# A minibinder against a DUF1850 domain-containing protein

The starting design is a 65-residue minibinder that lays its fourth strand alongside a strand of its target, a DUF1850 domain-containing protein. The backbones pair through hydrogen bonds, while the binder's helix rests on a neighbouring, largely hydrophobic surface.

Target sequence: MTALCISAGVASITLYVNSFTLAWMHSVEKIRWEEQWTIHDNALHVVLASVRGSGAGMEPPPDAHLINGTWQYTPHTPPLQTLRLAHSPFTQGYELCFGGECYALDALMPELLTLDTMVLEACER

Starting design: MSKIKFKAETEDGTKVEVELNEDGLIEKIKIETKDFKIEIEFFAQPLEDIRMILARFGIDLKDLQ

Backbone model:
């Protein structure tokens, strides 16, 4: 069964989904970034990036499309077995979206409040 | 030794399972809705935190049976 496995320290989450959205705020420009990810072939695949708003640091690819105030493009990131995310108490952390809702990752994993790294992996269960 | 498990369900069919370790602390929570299934494994969380944990998923403890 396809799943996303998330770990930080001794805490872990197994989320049984085929896709999820990873979202965050750019700390300087206050721009929301979203990435749509799929899980297959025991790997994480980013399939769409969306950037809401405008700011001095935004630099979309030449093939990006503007749809309803959101720049959308297809990242060229190769499939990943492991995605390491940093956590900082000085910026809004990552959100994970699934099932029609978005959840702050530090709310799902309270242990992250004392750690500065979490690991996301494709896992089969 | 068997782990202690509590199972409950909301009116809309969301299933919740809580596994406790031998000291009565939360070791694992499983939540299954129509849209997803998630399993969260903790090192050892006080049972008193269950209300806050479930609230993250929009689940009010008083609505469980």
């Amino acid at each position: 069964m396809t799943a996303l496995c998330i770990s930080a320290g001794v805490a872990s989450i197994t989320l049984y989904v085929n896709s999820f959205t990873l979202a965050w705020m750019h700390s300087v420009e206050k721009i929301r970034w979203e990435e749509q990810w799929t899980i297959h072939d025991n790997a994480l695949h980013v399939v769409l990036a969306s950037v809401r708003g405008s700011g001095a640091g935004m630099e979309p690819p030449p093939d990006a499309h503007l749809i309803n105030g959101t720049w959308q493009y297809t990242p060229h990131t190769p499939p990943l077995q492991t995605l390491r995310l940093a956590h900082s108490p000085f910026t809004q952390g990552y959100e994970l979206c699934f099932g029609g809702e978005c959840y702050a990752l530090d709310a799902l994993m309270p242990e992250l409040l004392t750690l500065d790294t979490m690991v996301l992996e494709a896992c089969e269960r | 030794m068997s782990k202690i498990k509590f199972k409950a369900e909301t009116e809309d069919g969301t299933k919740v399972e809580v596994e406790l370790n031998e000291d009565g602390l939360i070791e694992k929570i499983k939540i299954e809705t129509k849209d997803f299934k998630i399993e969260i494994e903790f090192f050892a969380q006080p049972l008193e935190d269950i209300r806050m944990i479930l609230a993250r998923f929009g689940i009010d403890l008083k609505d469980l049976q």

All structures and outcomes here are a model's predictions, plausible but untested by experiment. Each design is made from, and compared with, the best one so far, called the parent.

## The loop before the pairing strand

Binder Asp35 only grazes target Gly99. Does Asp35Lys improve binding? No, predicted binding is on a par, and the parent stays. The lysine does settle against Gly99, but that contact seems to add little.

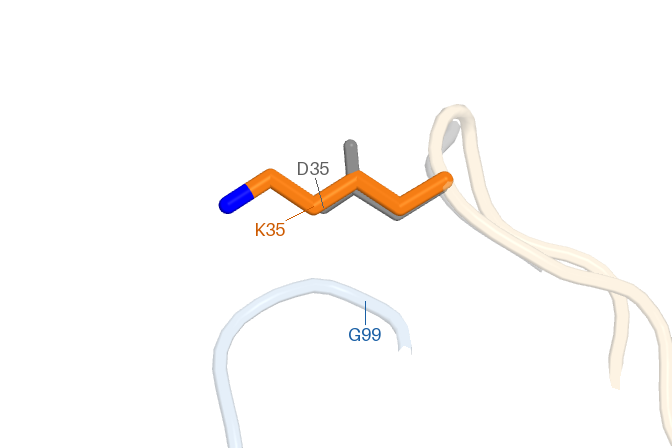
Asp35Lys beside target Gly99, with the old side chain in gray, the new one in orange and the target in blue. Only one of the repeated predictions is pictured each time, with dashes for its possible hydrogen bonds; the description keeps to bonds found in a majority of the models.

## The helix against the target

Binder Phe57 rests against target Tyr103 and Leu108. How would you rate Phe57Tyr? Very harmful, the prediction says, and the binder can no longer be placed with confidence. Tyrosine adds only a hydroxyl, which may lack room or a hydrogen-bond partner here.

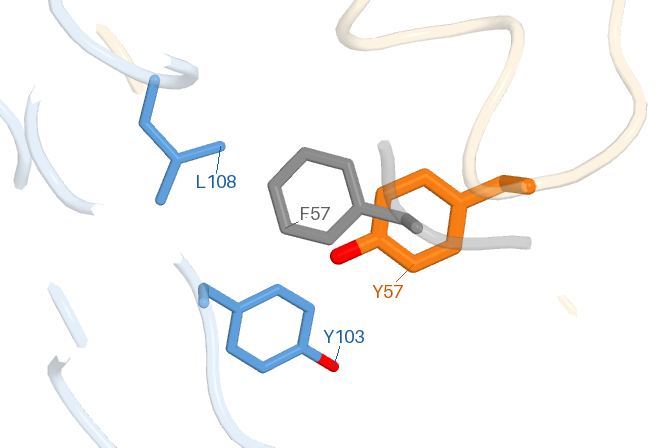
Phe57Tyr with target Tyr103 and Leu108.

Does Phe57Asn, replacing the same ring, retain less affinity than the parent? Yes, far less is predicted, with no reliable binding arrangement. A small polar amide probably cannot cover the hydrophobic surface that phenylalanine does. Phe57 stays.

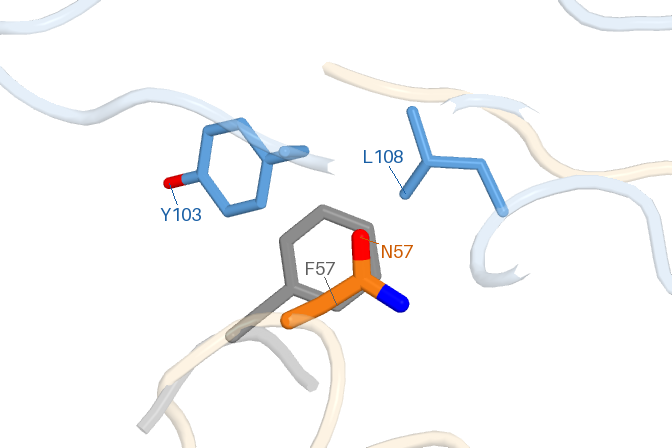
Phe57Asn laid onto the parent's pose, near target Tyr103 and Leu108.

## The pairing strand and its approach

Binder Ile38 nestles against target Ile13 and Leu15. Does Ile38Glu improve binding? No, predicted binding falls sharply, and no convincing complex emerges. Burying a carboxylate among hydrocarbon side chains would strip away its water without compensation, a likely reason.

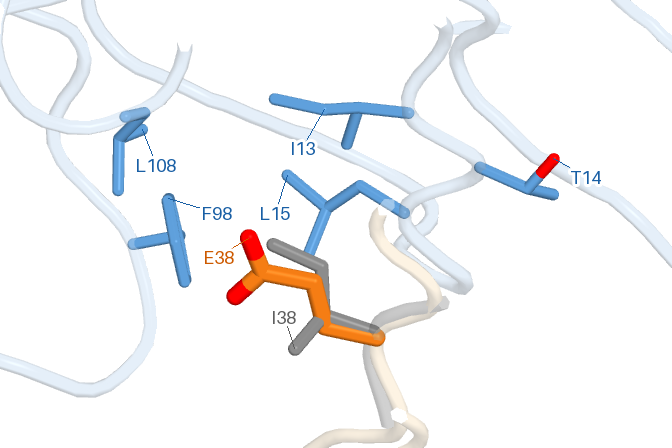
Ile38Glu laid onto the parent's pose, near target Ile13, Leu15 and Phe98.

In the adjoining loop, binder Phe36 touches target Leu15 and Phe98. What is your verdict on Phe36Ala? Harmful, by prediction. Alanine still reaches Phe98 but loses Leu15. Binder Arg56 trades its hydrogen bond to the target's Ala107 backbone for one to the Cys102 backbone and a salt bridge with Glu101, while binder Ile53 meets target Leu108. These gains apparently cannot repay the missing ring.

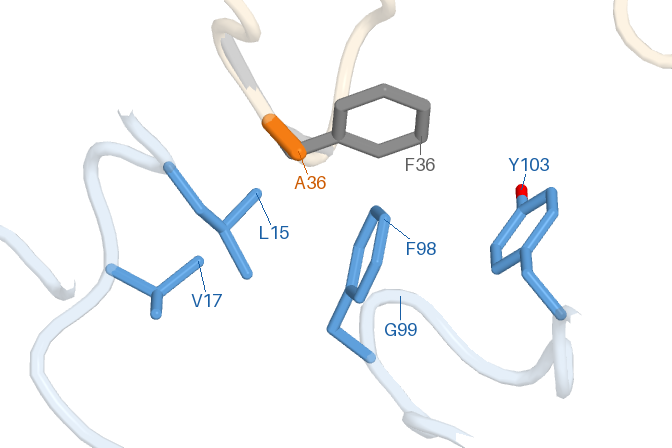
Phe36Ala with target Leu15, Phe98 and their neighbours.

Does Phe36Gln, offering Leu15 and Phe98 a longer side chain than alanine, retain less affinity than the parent? Yes, much less is expected, and the binder's placement becomes uncertain. Since alanine costs less, putting a polar group here probably adds a penalty to the loss of the ring.

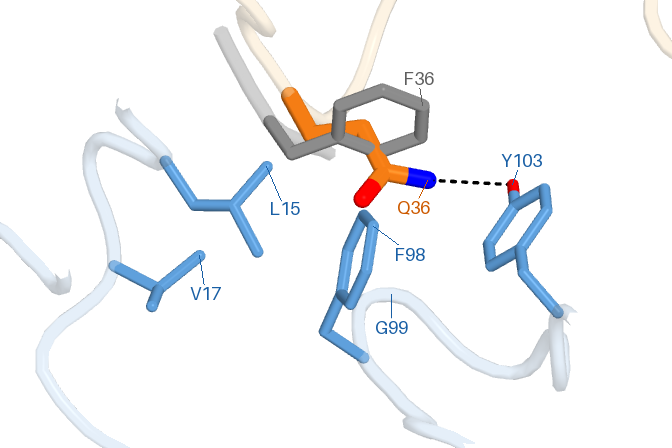
Phe36Gln with target Leu15, Phe98 and their neighbours.

Binder Glu39 pairs backbone to backbone with target Thr14, and both leans on and hydrogen-bonds to target Tyr16. Does Glu39Pro improve binding? No, modelled binding declines steeply, leaving no dependable pose. Proline has no backbone NH to donate and fits poorly within a strand, so it probably disrupts the pairing.

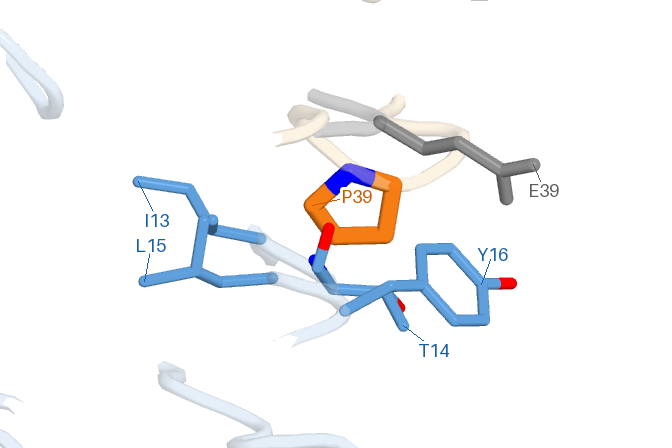
Glu39Pro laid onto the parent's pose, opposite target Thr14 and Tyr16.

Return to binder Ile38, against target Ile13 and Leu15. How would you judge Ile38His? Severely harmful, according to the model, which finds no trustworthy fit. The polar ring likely matches this site in neither chemistry nor shape.

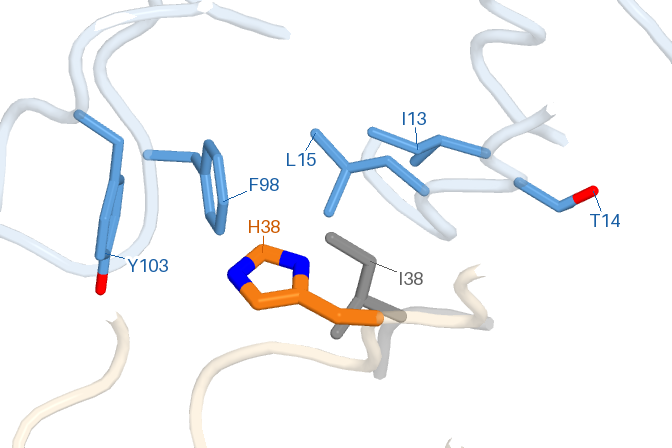
Ile38His laid onto the parent's pose, near target Ile13, Leu15 and Phe98.

Does Ile38Phe, with a nonpolar ring in that spot, retain less affinity? Yes, it is predicted to hold less, though the loss is milder than with glutamate or histidine. The ring touches target Leu15 and Phe98 but gives up Ile13, and binder Arg56 loses its hydrogen bond to target Ala107. Shape appears to matter as well as hydrophobicity. The starting design remains the parent.

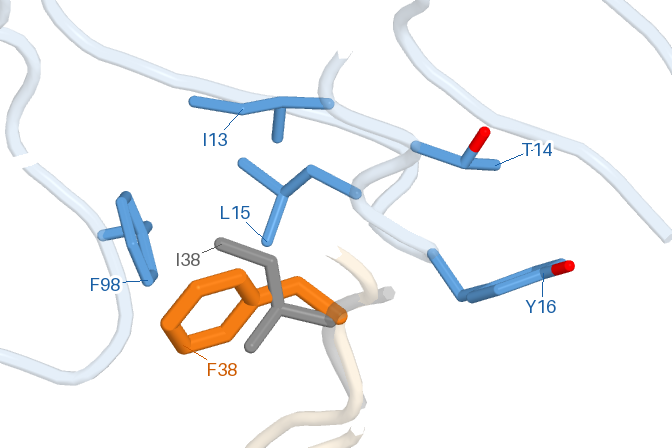
Ile38Phe among target Ile13, Leu15 and Phe98.

## Around the target's Tyr103 and Leu108

Binder Arg56 lies against target Ala107 and hydrogen-bonds to its backbone. How would you rate Arg56Leu? Beneficial, the model predicts, and this design becomes the parent. Leucine gives up the hydrogen bond but contacts both Tyr103 and Ala107. Binder Ile38 and Phe57 now reach target Phe98, while binder Phe43 leaves target Val10. A more continuous hydrophobic patch plausibly outweighs the lost bond.

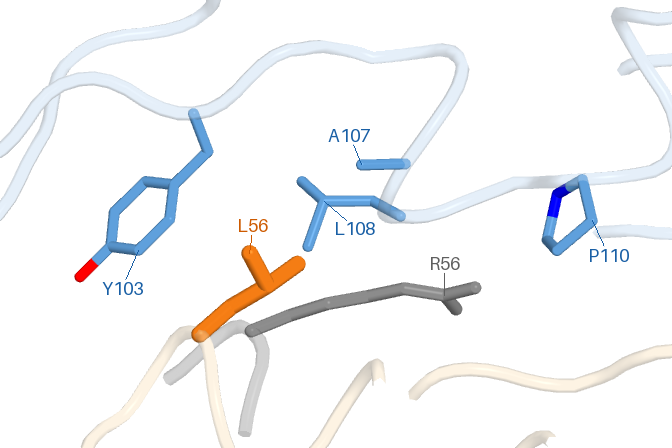
Arg56Leu with target Tyr103, Ala107, Leu108 and Pro110.

Binder Phe57 now sits among target Phe98, Tyr103 and Leu108. Does Phe57Arg retain less affinity than the new parent? Yes, far less in the prediction, which cannot settle where the binder belongs. As with tyrosine and asparagine, the likely trouble is a polar group, this time charged, in a hydrophobic site.

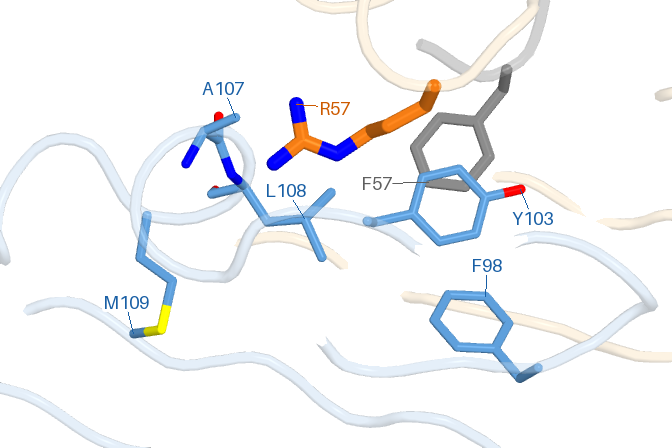
Phe57Arg laid onto the parent's pose, near target Phe98, Tyr103 and Leu108.

## Along the strand to the next loop

Binder Ile40 contacts target Ile13. Does Ile40Asn improve on the parent? No, predicted binding declines. Asparagine keeps that contact and adds a hydrogen bond to the target's Leu108 backbone. Binder Phe43 and Ile53 pick up target Val10 and Pro110, respectively, while binder Ile38 loses target Phe98. Taking the amide out of water may cost more than its new bond returns.

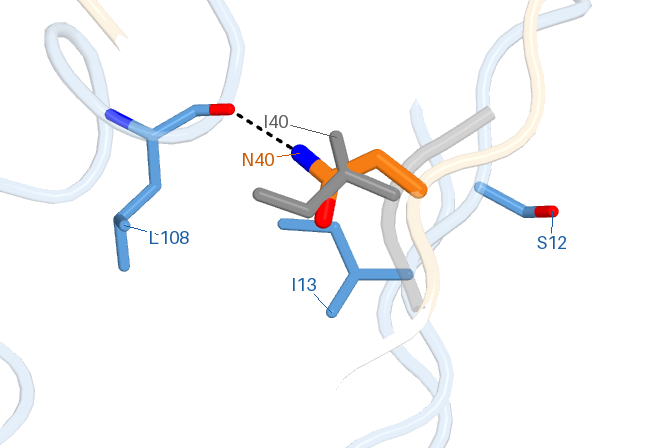
Ile40Asn with target Ser12, Ile13 and Leu108.

Binder Glu41 shares a backbone hydrogen bond with target Ser12. What do you make of Glu41Phe? Neutral, as computed, so it is not kept. The backbone bond persists, and the ring finds no partner. Elsewhere, binder Glu39 hydrogen-bonds to target Tyr16 and binder Phe43 touches target Val10, but binder Leu56 loses target Tyr103. Position 41 seems to contribute mainly through its backbone.

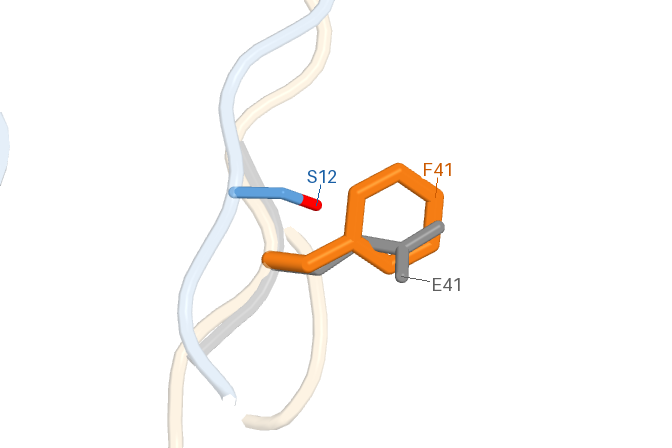
Glu41Phe opposite target Ser12.

In this parent, the backbone of binder Phe43 hydrogen-bonds to target Glu111. Does Phe43Lys retain less affinity? No, it is predicted to hold more, and the mutation joins Arg56Leu in the parent. Lysine lies against target Val10, and the bond to Glu111 is gone. A flexible, positive side chain may suit a loop near that glutamate, although no salt bridge appears and the contacts leave the gain largely unexplained.

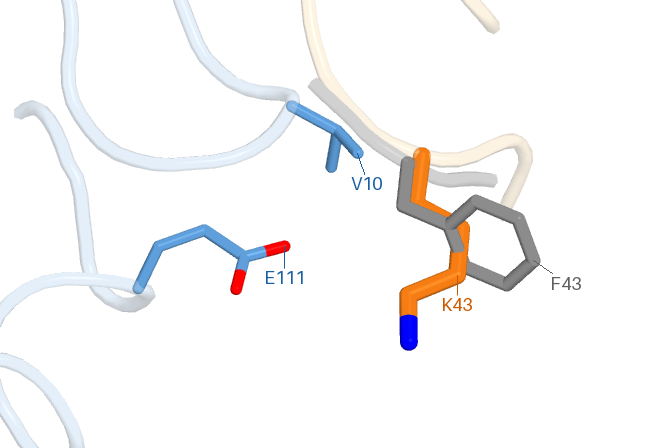
Phe43Lys with target Val10 and Glu111.

Binder Glu39 still pairs with target Thr14 and leans on target Tyr16. Does Glu39Gln retain less affinity? No, expected affinity is about the same, and the parent is unchanged. Glutamine loses the Tyr16 contact but keeps the backbone bond, which suggests that the pairing matters more.

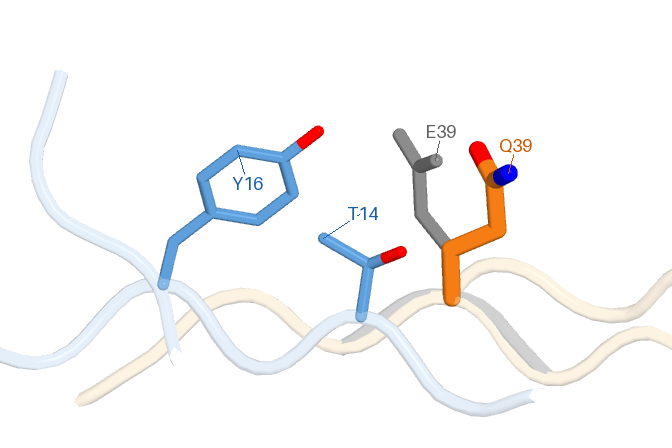
Glu39Gln opposite target Thr14 and Tyr16.

Does Glu39Arg, reversing the charge beside those same residues, improve binding? No, modelled binding is level with the parent's, so Glu39 stays. Arginine keeps the pairing, rests on Thr14 and hydrogen-bonds to both Thr14 and Tyr16, but it also approaches target Arg125. Repulsion may cancel the gains, or this side chain may simply matter little as long as the backbone can pair.

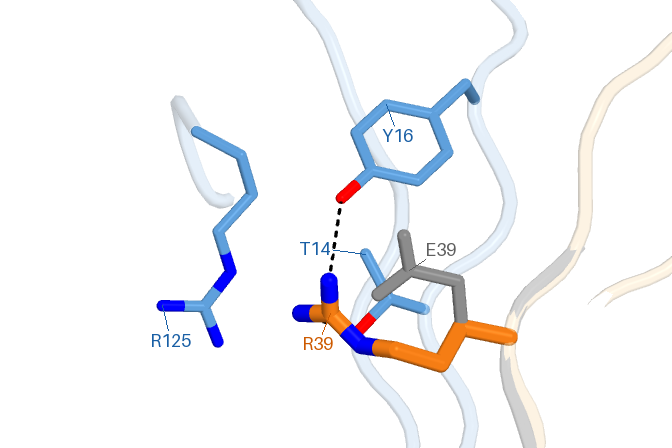
Glu39Arg with target Thr14, Tyr16 and Arg125.

## Behind the interface

Binder Phe6, on the first strand, has no lasting contact with the target. How would you rate Phe6Leu? Beneficial, by prediction, and it is carried forward. Leucine makes no steady contact either, so the contacts do not explain the result. It might adjust the binder's internal packing, but that is conjecture.

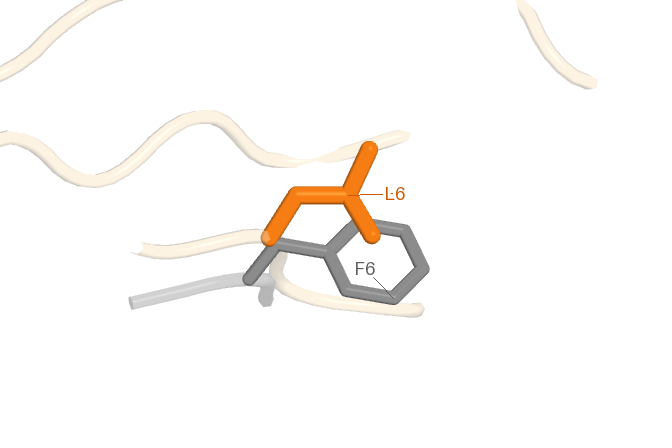
Phe6Leu, with no target residue close enough to be drawn.

## The whole interface

The best design of the series combines Phe6Leu, Phe43Lys and Arg56Leu. It is predicted to bind far better than the start, and its interface is modelled with confidence.

Final design: MSKIKLKAETEDGTKVEVELNEDGLIEKIKIETKDFKIEIEFKAQPLEDIRMILALFGIDLKDLQ

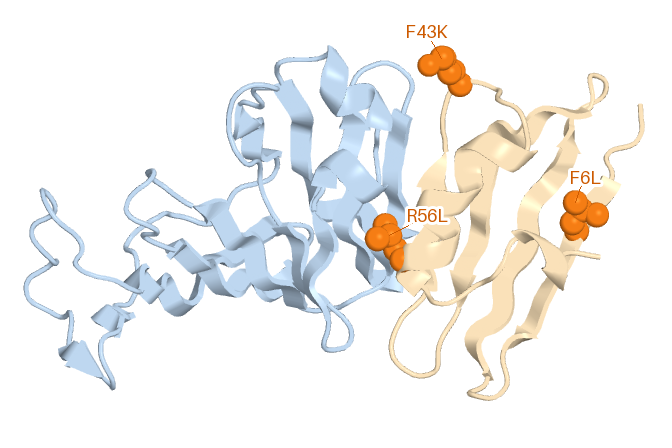
The final complex, with the target in pale blue, the binder in pale orange and the side chains that differ from the start as orange spheres.

What, then, does this target want from a binder? The predictions favor an unbroken strand pairing, with the backbones of binder Lys37, Glu39 and Glu41 bonded to target Tyr16, Thr14 and Ser12. Position 39 accepts glutamine or arginine and position 41 accepts phenylalanine, all without clear gain, but proline at 39 is strongly disfavored.

Beside that pairing, they favor hydrophobic side chains that fit: phenylalanine at binder position 36 against target Leu15 and Phe98, isoleucines at 38 and 40 over target Ile13, and leucine at 56 with phenylalanine at 57 against target Tyr103 and Leu108. Outside this patch, they prefer lysine at 43 and leucine at 6 to phenylalanine.

They argue against polar side chains at binder positions 36, 38, 40 and 57, even one added hydroxyl at 57, and against shrinking 36 to alanine or enlarging 38 to phenylalanine. On this surface, predicted binding gains more from well-fitted nonpolar contact than from extra side-chain hydrogen bonds.